# Designing a nanobody against Hcp

The target is Hcp, the tube protein of a type VI secretion system, from a Pyrinomonadaceae bacterium.

Target sequence: MADAFLKIEGGPDGESTDGAHPSWMEILSFSWGVSQQTAGSVSSQGSLSASRADFQNFSFSKLMDKASSVLLQDCASGKHYGKATVQMHRAGETKELYQEYVFTDVMLTNYSIGGSEGGGIPVESATFAYGKVEWKYIPTKVAGGKGTGEVPGSWDLTKNAKS

Starting nanobody: QVQLQESGGGLVQAGGSLRLTCALSERILSNMRLGWFRQPPGKEREFVASLYVVPDRTHYTDSVKGRFTISRDNAENTLYLQMNSLKTEDTAVYYCAATIIDPFSPDTKFKYWGQGTQVTVSS

In silico complex, binder last:
């Protein structure tokens, strides 16, 4: 069972049979982050000035499934999607949701596929850019599966600001 | 740098069972692919079984389907190969292997290998 799932609104279905994620794409691995470039004024005695946040595109890998052909086509044509949602679950019996990303104004910027010795289903790697991202972390309670006190954040890349 | 060490090989009669163990020097990560290969006498190394840790997806070469089971124990950092209904053609040096699946590249080639353990199936 996958611990991370991706759904693209207006995009292709995957093959997940997970009860909470029917037809989502199952994700093997992903990479995402942000860095802050400092302003050109650098002083060994002064504080650094923020310039602009540099949010990475969201990169992920998955096994080939029925979404693959559509992702390839949509990447080649430069199709835009309204929203992409990534949900991550803790390992364990309850498989609690602990992290969610919601990306707005999404476009695939890379799609590649590869196989290797040992057979099995090929692996794909894909990347998408976005105009806005919202994230939230869901803490775990001792007695329950779901945490309380979700910790949200957001960024609108078109405004270089919290949204 | 993942180091792998196989154990559990030996001599077994046809129809018998054997469980191979592969100890990993590091934690089994969710983005790993793990596998077993074998090299029969006088032949090239061939694929036996593999496992994507997430979504816990397994694959077997046809000649071992239904007889061999690949599994793992994350708490013990250990990969297993349960071999049942062994045949003389299963005689080989068995290797465990691992790699890390990169979100930027679809390359799944096994990068880390053990030294191998001999399995001999007598008639």
């Amino acid at each position: 069972m996958a611990d991370a799932f991706l759904k693209i609104e207006g995009g292709p279905d995957g093959e997940s049979t997970d009860g909470a994620h029917p037809s989502w794409m199952e994700i093997l691995s992903f990479s995402w982050g942000v860095s802050q470039q400092t302003a050109g004024s650098v002083s060994s005695q002064g504080s650094l000035s923020a310039s602009r946040a540099d949010f990475q595109n969201f990169s992920f890998s998955k096994l080939m499934d029925k979404a693959s052909s559509v992702l390839l086509q949509d990447c080649a044509s430069g199709k835009h999607y309204g929203k992409a949602t990534v949900q991550m679950h803790r390992a364990g019996e309850t498989k609690e949701l602990y992290q969610e990303y919601v990306f707005t104004d999404v476009m695939l910027t890379n799609y590649s596929i590869g196989g290797s010795e040992g057979g099995g289903i090929p692996v794909e790697s894909a990347t998408f850019a976005y105009g806005k991202v919202e994230w939230k972390y869901i803490p775990t309670k001792v007695a329950g599966g779901k945490g309380t006190g979700e910790v949200p954040g957001s960024w609108d890349l078109t405004k270089n600001a919290k949204s | 740098q993942v180091q792998l060490q196989e154990s559990g090989g030996g001599l077994v009669q046809a129809g018998g069972s054997l469980r191979l163990t592969c100890a990993l020097s590091e934690r089994i990560l969710s983005n790993m692919r793990l596998g077993w290969f074998r090299q029969p006498p006088g032949k090239e190394r061939e694929f036996v079984a593999s496992l994507y840790v997430v979504p816990d997806r397994t694959h077997y070469t046809d000649s071992v389907k239904g007889r061999f089971t690949i599994s793992r124990d994350n708490a013990e950092n250990t990969l297993y190969l349960q071999m049942n209904s062994l045949k003389t053609e299963d005689t080989a040096v068995y290797y465990c292997a691992a790699t890390i699946i990169d979100p930027f590249s679809p390359d799944t080639k096994f990068k880390y290998w053990g030294q191998g353990t001999q399995v001999t199936v007598s008639s």

All structures and outcomes here come from computation, not measurement. Numbering runs sequentially along each chain, without an antibody scheme.

The nanobody's CDR3 lies across the target's strands, from S29 and S59 to V123, while CDR2 meets target A2, E26 and L63. Binder R33, H59 and framework residues F37 and F47 hold the target's S116–G120 loop. Each design is compared with the template, the best so far. Swaps are always in the binder.

## 1. P106W

Q: What does tryptophan do at this CDR3 position?

A: Predicted affinity is about unchanged. Both residues cover target S112–G114, but tryptophan trades V123 and E124 for G115. Hydrogen bonds are gained and lost elsewhere, so the changes may cancel.

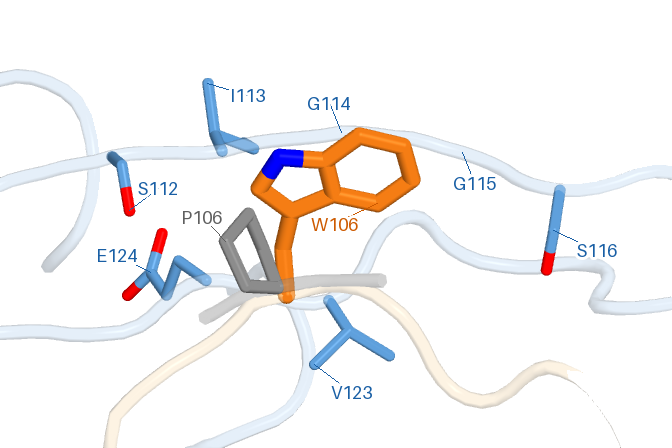
P106W near target S112–S116, V123 and E124, with the old side chain gray, the new orange and the target blue. Each close-up shows one of several predicted models, with close polar atoms joined by dashes; some don't hold up in repeat predictions, and the text doesn't count them.

## 2. T108Y

Q: What about tyrosine further along CDR3?

A: Predicted binding is far weaker. Threonine hydrogen-bonds to target S116 and touches V123, whereas the variant has no reliable pose. The ring may be too bulky here.

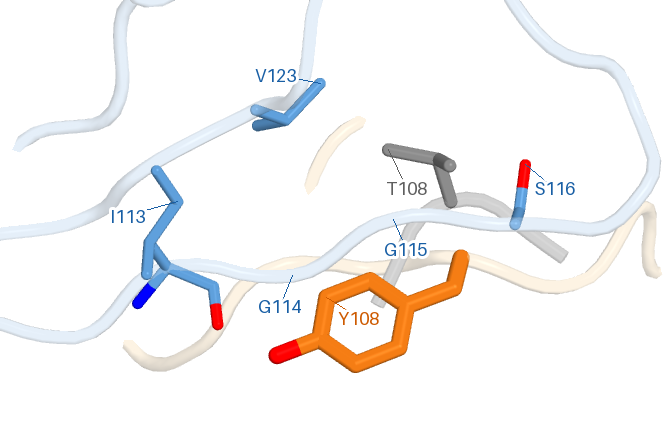
T108Y beside target I113–S116 and V123.

## 3. T108Q

Q: And glutamine in the same place?

A: Predicted affinity falls. Glutamine keeps target V123 and bonds to the G114 backbone, but loses the bonds to S116. Threonine's short hydroxyl side chain seems better matched to this loop.

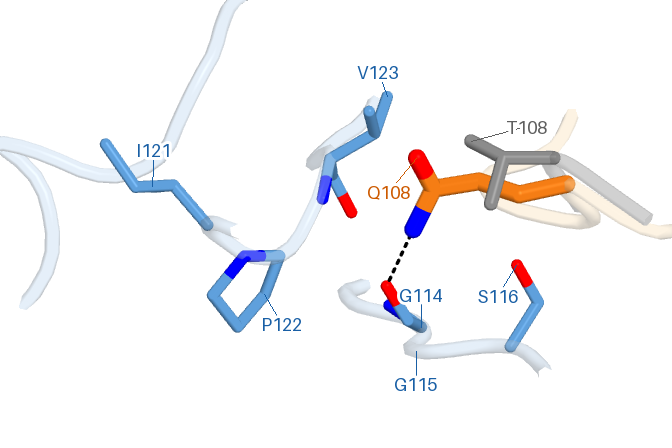
T108Q with target G114–S116 and V123.

## 4. S30V

Q: How does valine fare in CDR1?

A: Predicted binding holds level. Serine only grazes target L28, and valine grazes D3 and L28, probably burying too little to matter.

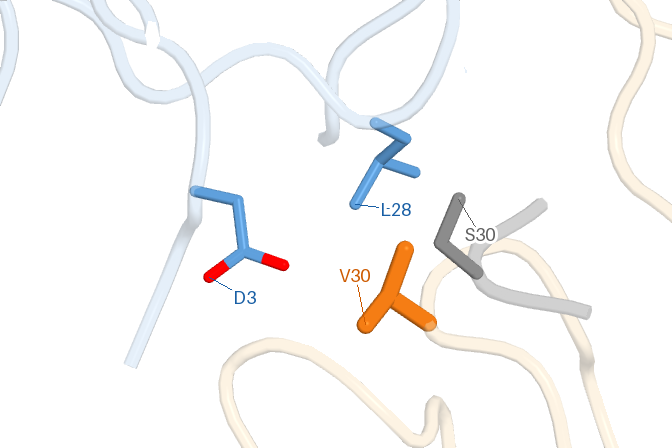
S30V near target D3 and L28.

## 5. P106A

Q: What happens when P106 shrinks to alanine?

A: The design is about as likely to bind, by the model. Of proline's target neighbours, alanine keeps only I113, while binder S105 gains a backbone bond to target S125. Proline's ring appears dispensable.

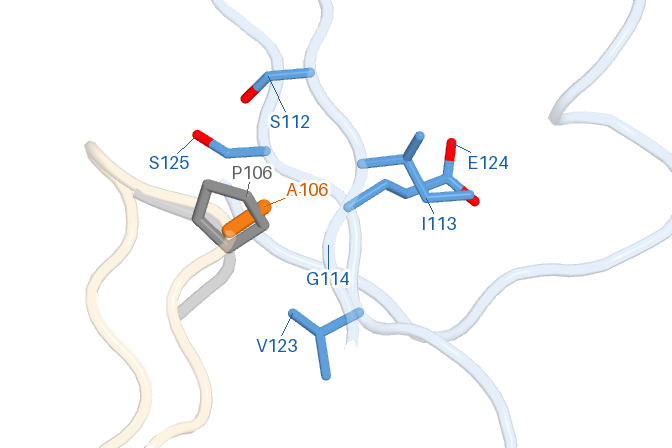
P106A with target S112–G114 and V123–S125.

## 6. I101F

Q: What follows from phenylalanine early in CDR3?

A: The swap is predicted to weaken binding. Isoleucine's backbone hydrogen-bonds to target S29, and the variant cannot be placed with confidence. A larger side chain may disturb that close approach.

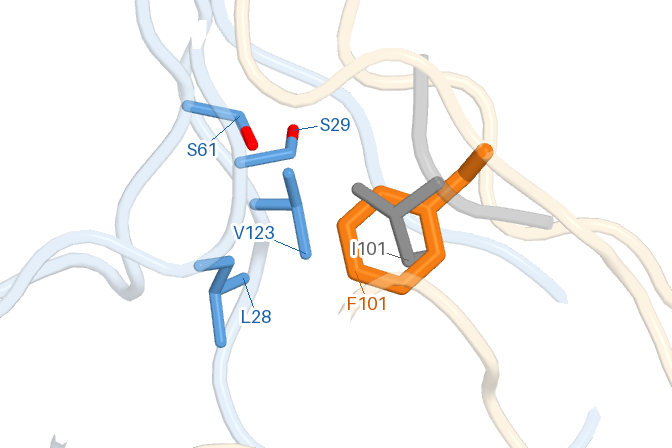
I101F laid onto the earlier pose, near target L28, S29, S61 and V123.

## 7. P103F

Q: And phenylalanine two residues later?

A: Predicted affinity falls sharply. Proline nestles against target S29, F30, S59 and F60, its backbone bonded to S125. No dependable pose emerges for phenylalanine, which may not fit this hollow.

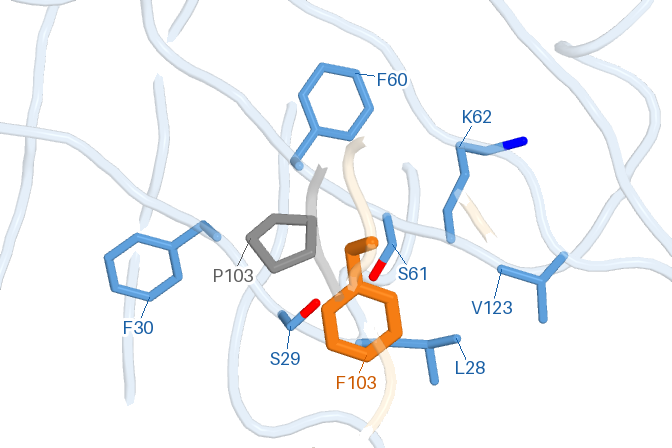
P103F laid onto the earlier pose, near target S29, F30 and F60.

## 8. R57W

Q: What does trading a CDR2 arginine for tryptophan do?

A: The design is less likely to bind, by the model. Arginine forms a salt bridge with target E26 and leans on L63. Tryptophan has no charge to offer, a plausible cause, though its pose is uncertain.

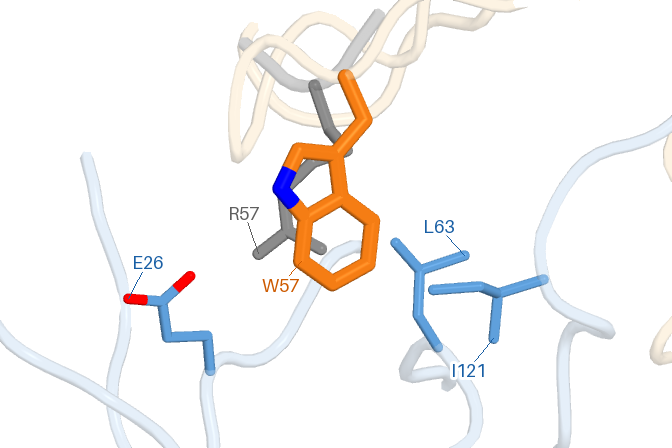
R57W beside target E26, L63 and I121.

## 9. V54S and D102T

Q: How do serine in CDR2 and threonine in CDR3 fare together?

A: Predicted binding is stronger, and this becomes the template. Position 54 exchanges contact with target A2 for a hydrogen bond to the M1 backbone. Position 102 only brushes target S29 and S61, before and after. Neither swap can be credited alone.

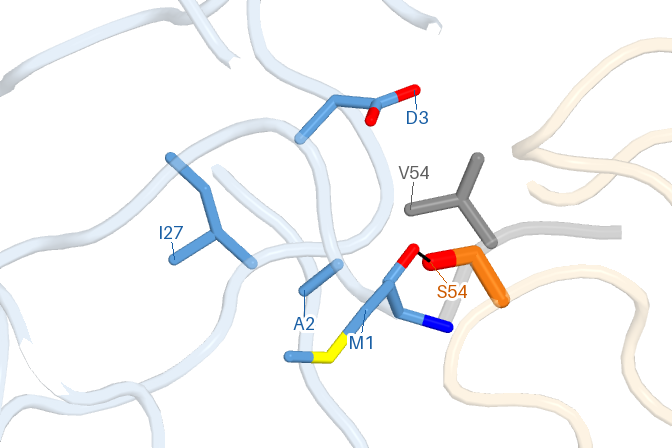
V54S near target M1–D3 and I27.

## 10. P103T

Q: What about threonine at 103?

A: Predicted binding is much weaker. Threonine keeps most of proline's contacts and hydrogen-bonds to target S29, but binder I101 loses its own bond to that residue. Proline's rigidity may hold the loop in register.

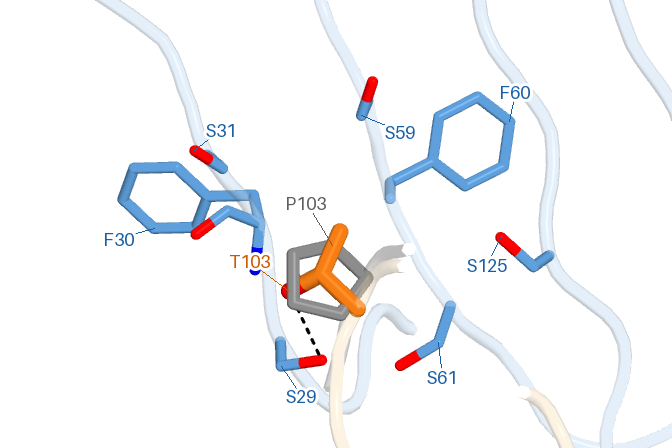
P103T with target S29–S31, S59–S61 and S125.

## 11. S54F

Q: What happens with an aromatic ring at 54?

A: Predicted affinity rises, giving a new template. Serine's bond to target M1 gives way to a ring lying against D3, F5, E26 and I27, and binder Y52 gains contacts with target L28 and S116. The ring probably buries a partly hydrophobic patch that serine cannot cover.

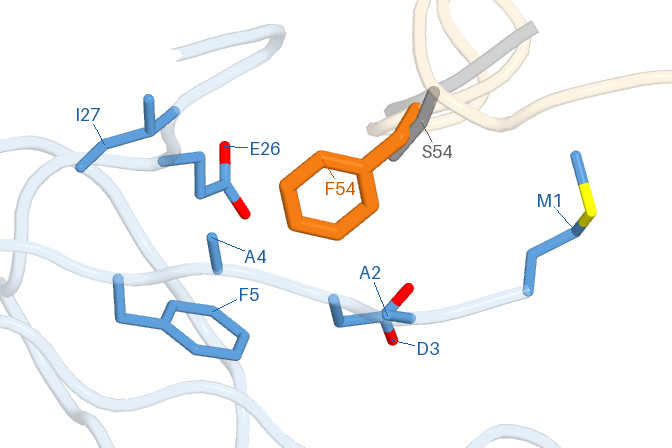
S54F with target M1–F5, E26 and I27.

## 12. F54Y and F104Y

Q: What if both phenylalanines gain a hydroxyl?

A: The pair is predicted to weaken binding. Y104 keeps its contacts and adds a hydrogen bond to target S31. Y54 leaves target D3, F5 and I27, touching E26 and L28 instead. Its hydroxyl may suit the patch poorly, but the swaps are not tested separately.

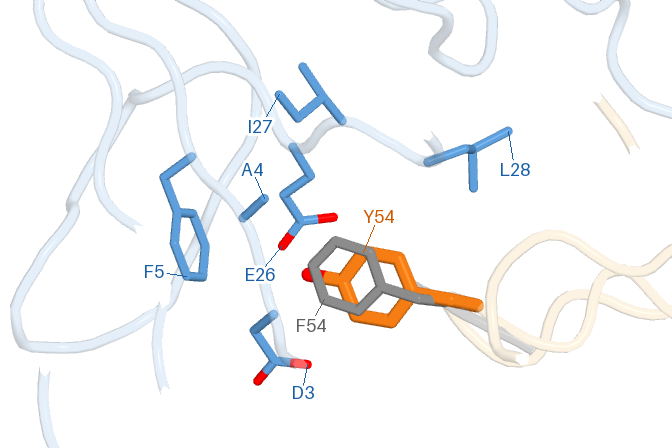
F54Y near target D3–F5 and E26–L28.

## 13. T102V

Q: How does valine compare with the similarly shaped threonine?

A: Predicted affinity falls. Threonine skims target S29 and S61, while valine makes no lasting contact. The pose shifts, and binder R33 loses its bonds to target S116 and E117. A polar group may help here, though such faint contacts explain little.

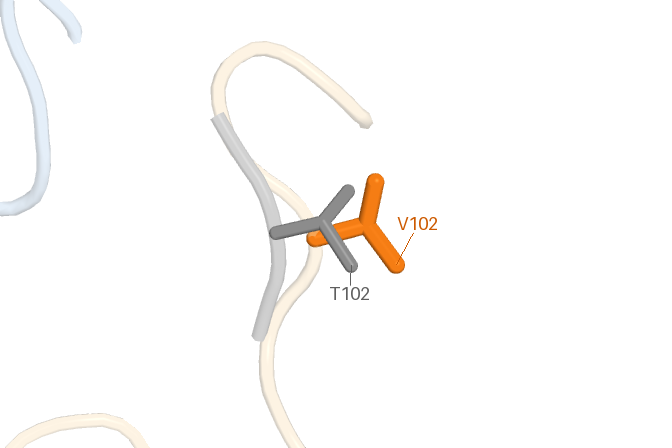
T102V, with the old binder laid onto the new pose and no target residue close enough to draw.

## 14. P106W

Q: What does tryptophan at 106 do in the current template?

A: The swap is predicted to strengthen binding, and it is carried forward. Proline now touches only target S112–G114, and tryptophan adds G115 and V123. Binder S30 and N31 also find new contacts at the target's N-terminus, though some hydrogen bonds go. Unlike in design 1, the ring extends coverage without surrendering any, which may explain the difference.

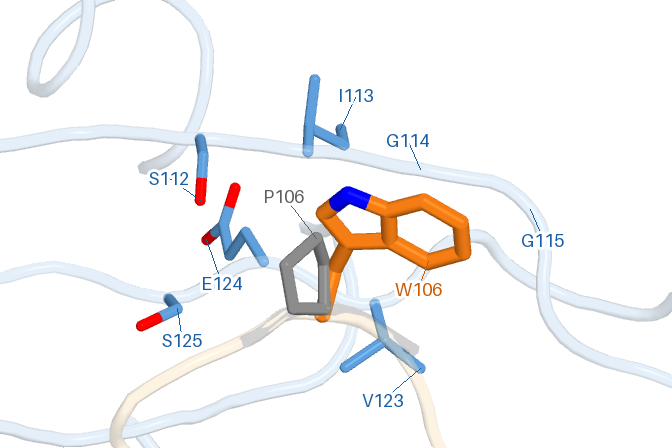
P106W with target S112–G115 and V123–S125.

## 15. P103V

Q: And a small hydrophobic residue at 103?

A: The design is far less likely to bind, by the model. Valine keeps target F30, S59 and F60 and makes a backbone bond to S29, but loses S31 and the bond to S125. Hydrophobicity apparently cannot replace proline's shape and stiffness.

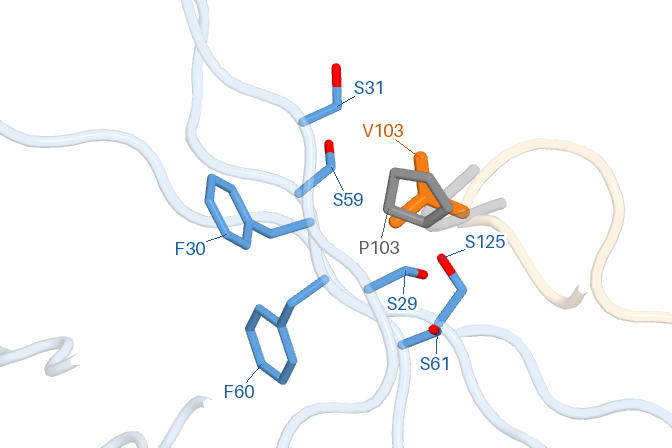
P103V with target S29–S31, S59–S61 and S125.

## 16. F54Y and I101H

Q: How does tyrosine at 54 fare alongside histidine at 101?

A: Predicted affinity drops steeply, and the pose is unreliable. In the template, F54 covers the patch around target F5, and I101 lies against target L28 and S29. Polar rings may suit neither site, but their separate effects are unknown.

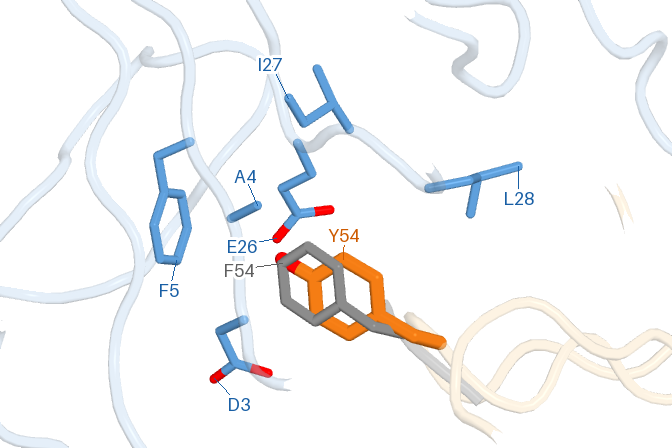
F54Y beside target D3–F5 and E26–L28.

## 17. T102D

Q: What happens when 102 returns to aspartate?

A: Predicted binding is much the same, so the template keeps threonine. Its backbone bond to target S61 gives way to glancing contact with S29 and S61. Either polar residue seems acceptable, hinting that V54S mattered more in design 9.

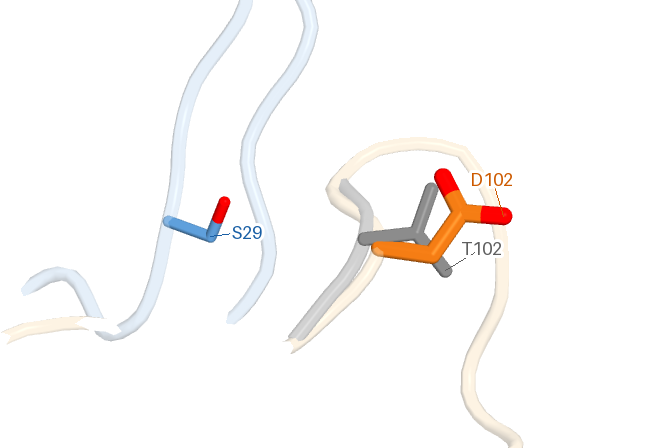
T102D near target S29.

## The final design and what the target wants

Design 14 is the best overall, carrying V54F, D102T and P106W. Its predicted binding is far stronger than the start's, and its modelled interface is confident.

Final nanobody: QVQLQESGGGLVQAGGSLRLTCALSERILSNMRLGWFRQPPGKEREFVASLYVFPDRTHYTDSVKGRFTISRDNAENTLYLQMNSLKTEDTAVYYCAATIITPFSWDTKFKYWGQGTQVTVSS

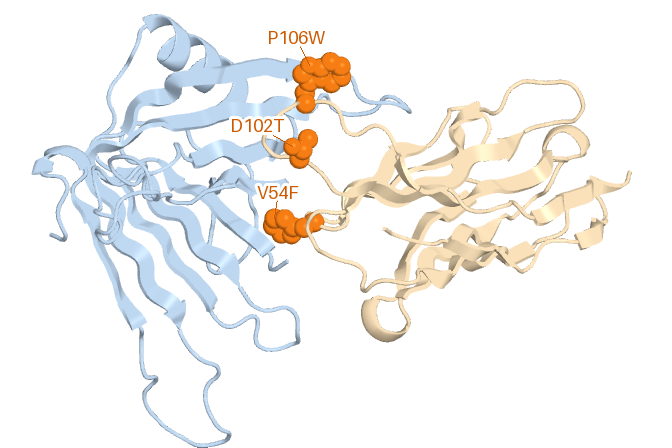
The final complex, with the target pale blue, the binder pale orange and the changed side chains as orange spheres.

The predictions favor a CDR3 that fits closely against the target's strands. Keep P103 against target S29–S31, S59 and F60, since phenylalanine, threonine and valine all sharply weaken predicted binding. Keep I101 beside target L28 and S29, and prefer polar threonine or aspartate to valine at 102.

They favor aromatic bulk at two binder positions: phenylalanine at 54, against target F5 and I27, and tryptophan at 106, over target S112–G115 and V123. The tryptophan's benefit appears only in the later template, and tyrosine at 54 occurs only in pairs that weaken predicted binding.

Elsewhere, they favor keeping the compact T108 and the charged R57, although the bonds these make to target S116 and E26 at the start are absent from the final model. Binder R33, F37, F47 and H59 still hold the target's E117–G120 loop, but were never varied. Avoid large rings at binder positions 57, 101, 103 and 108.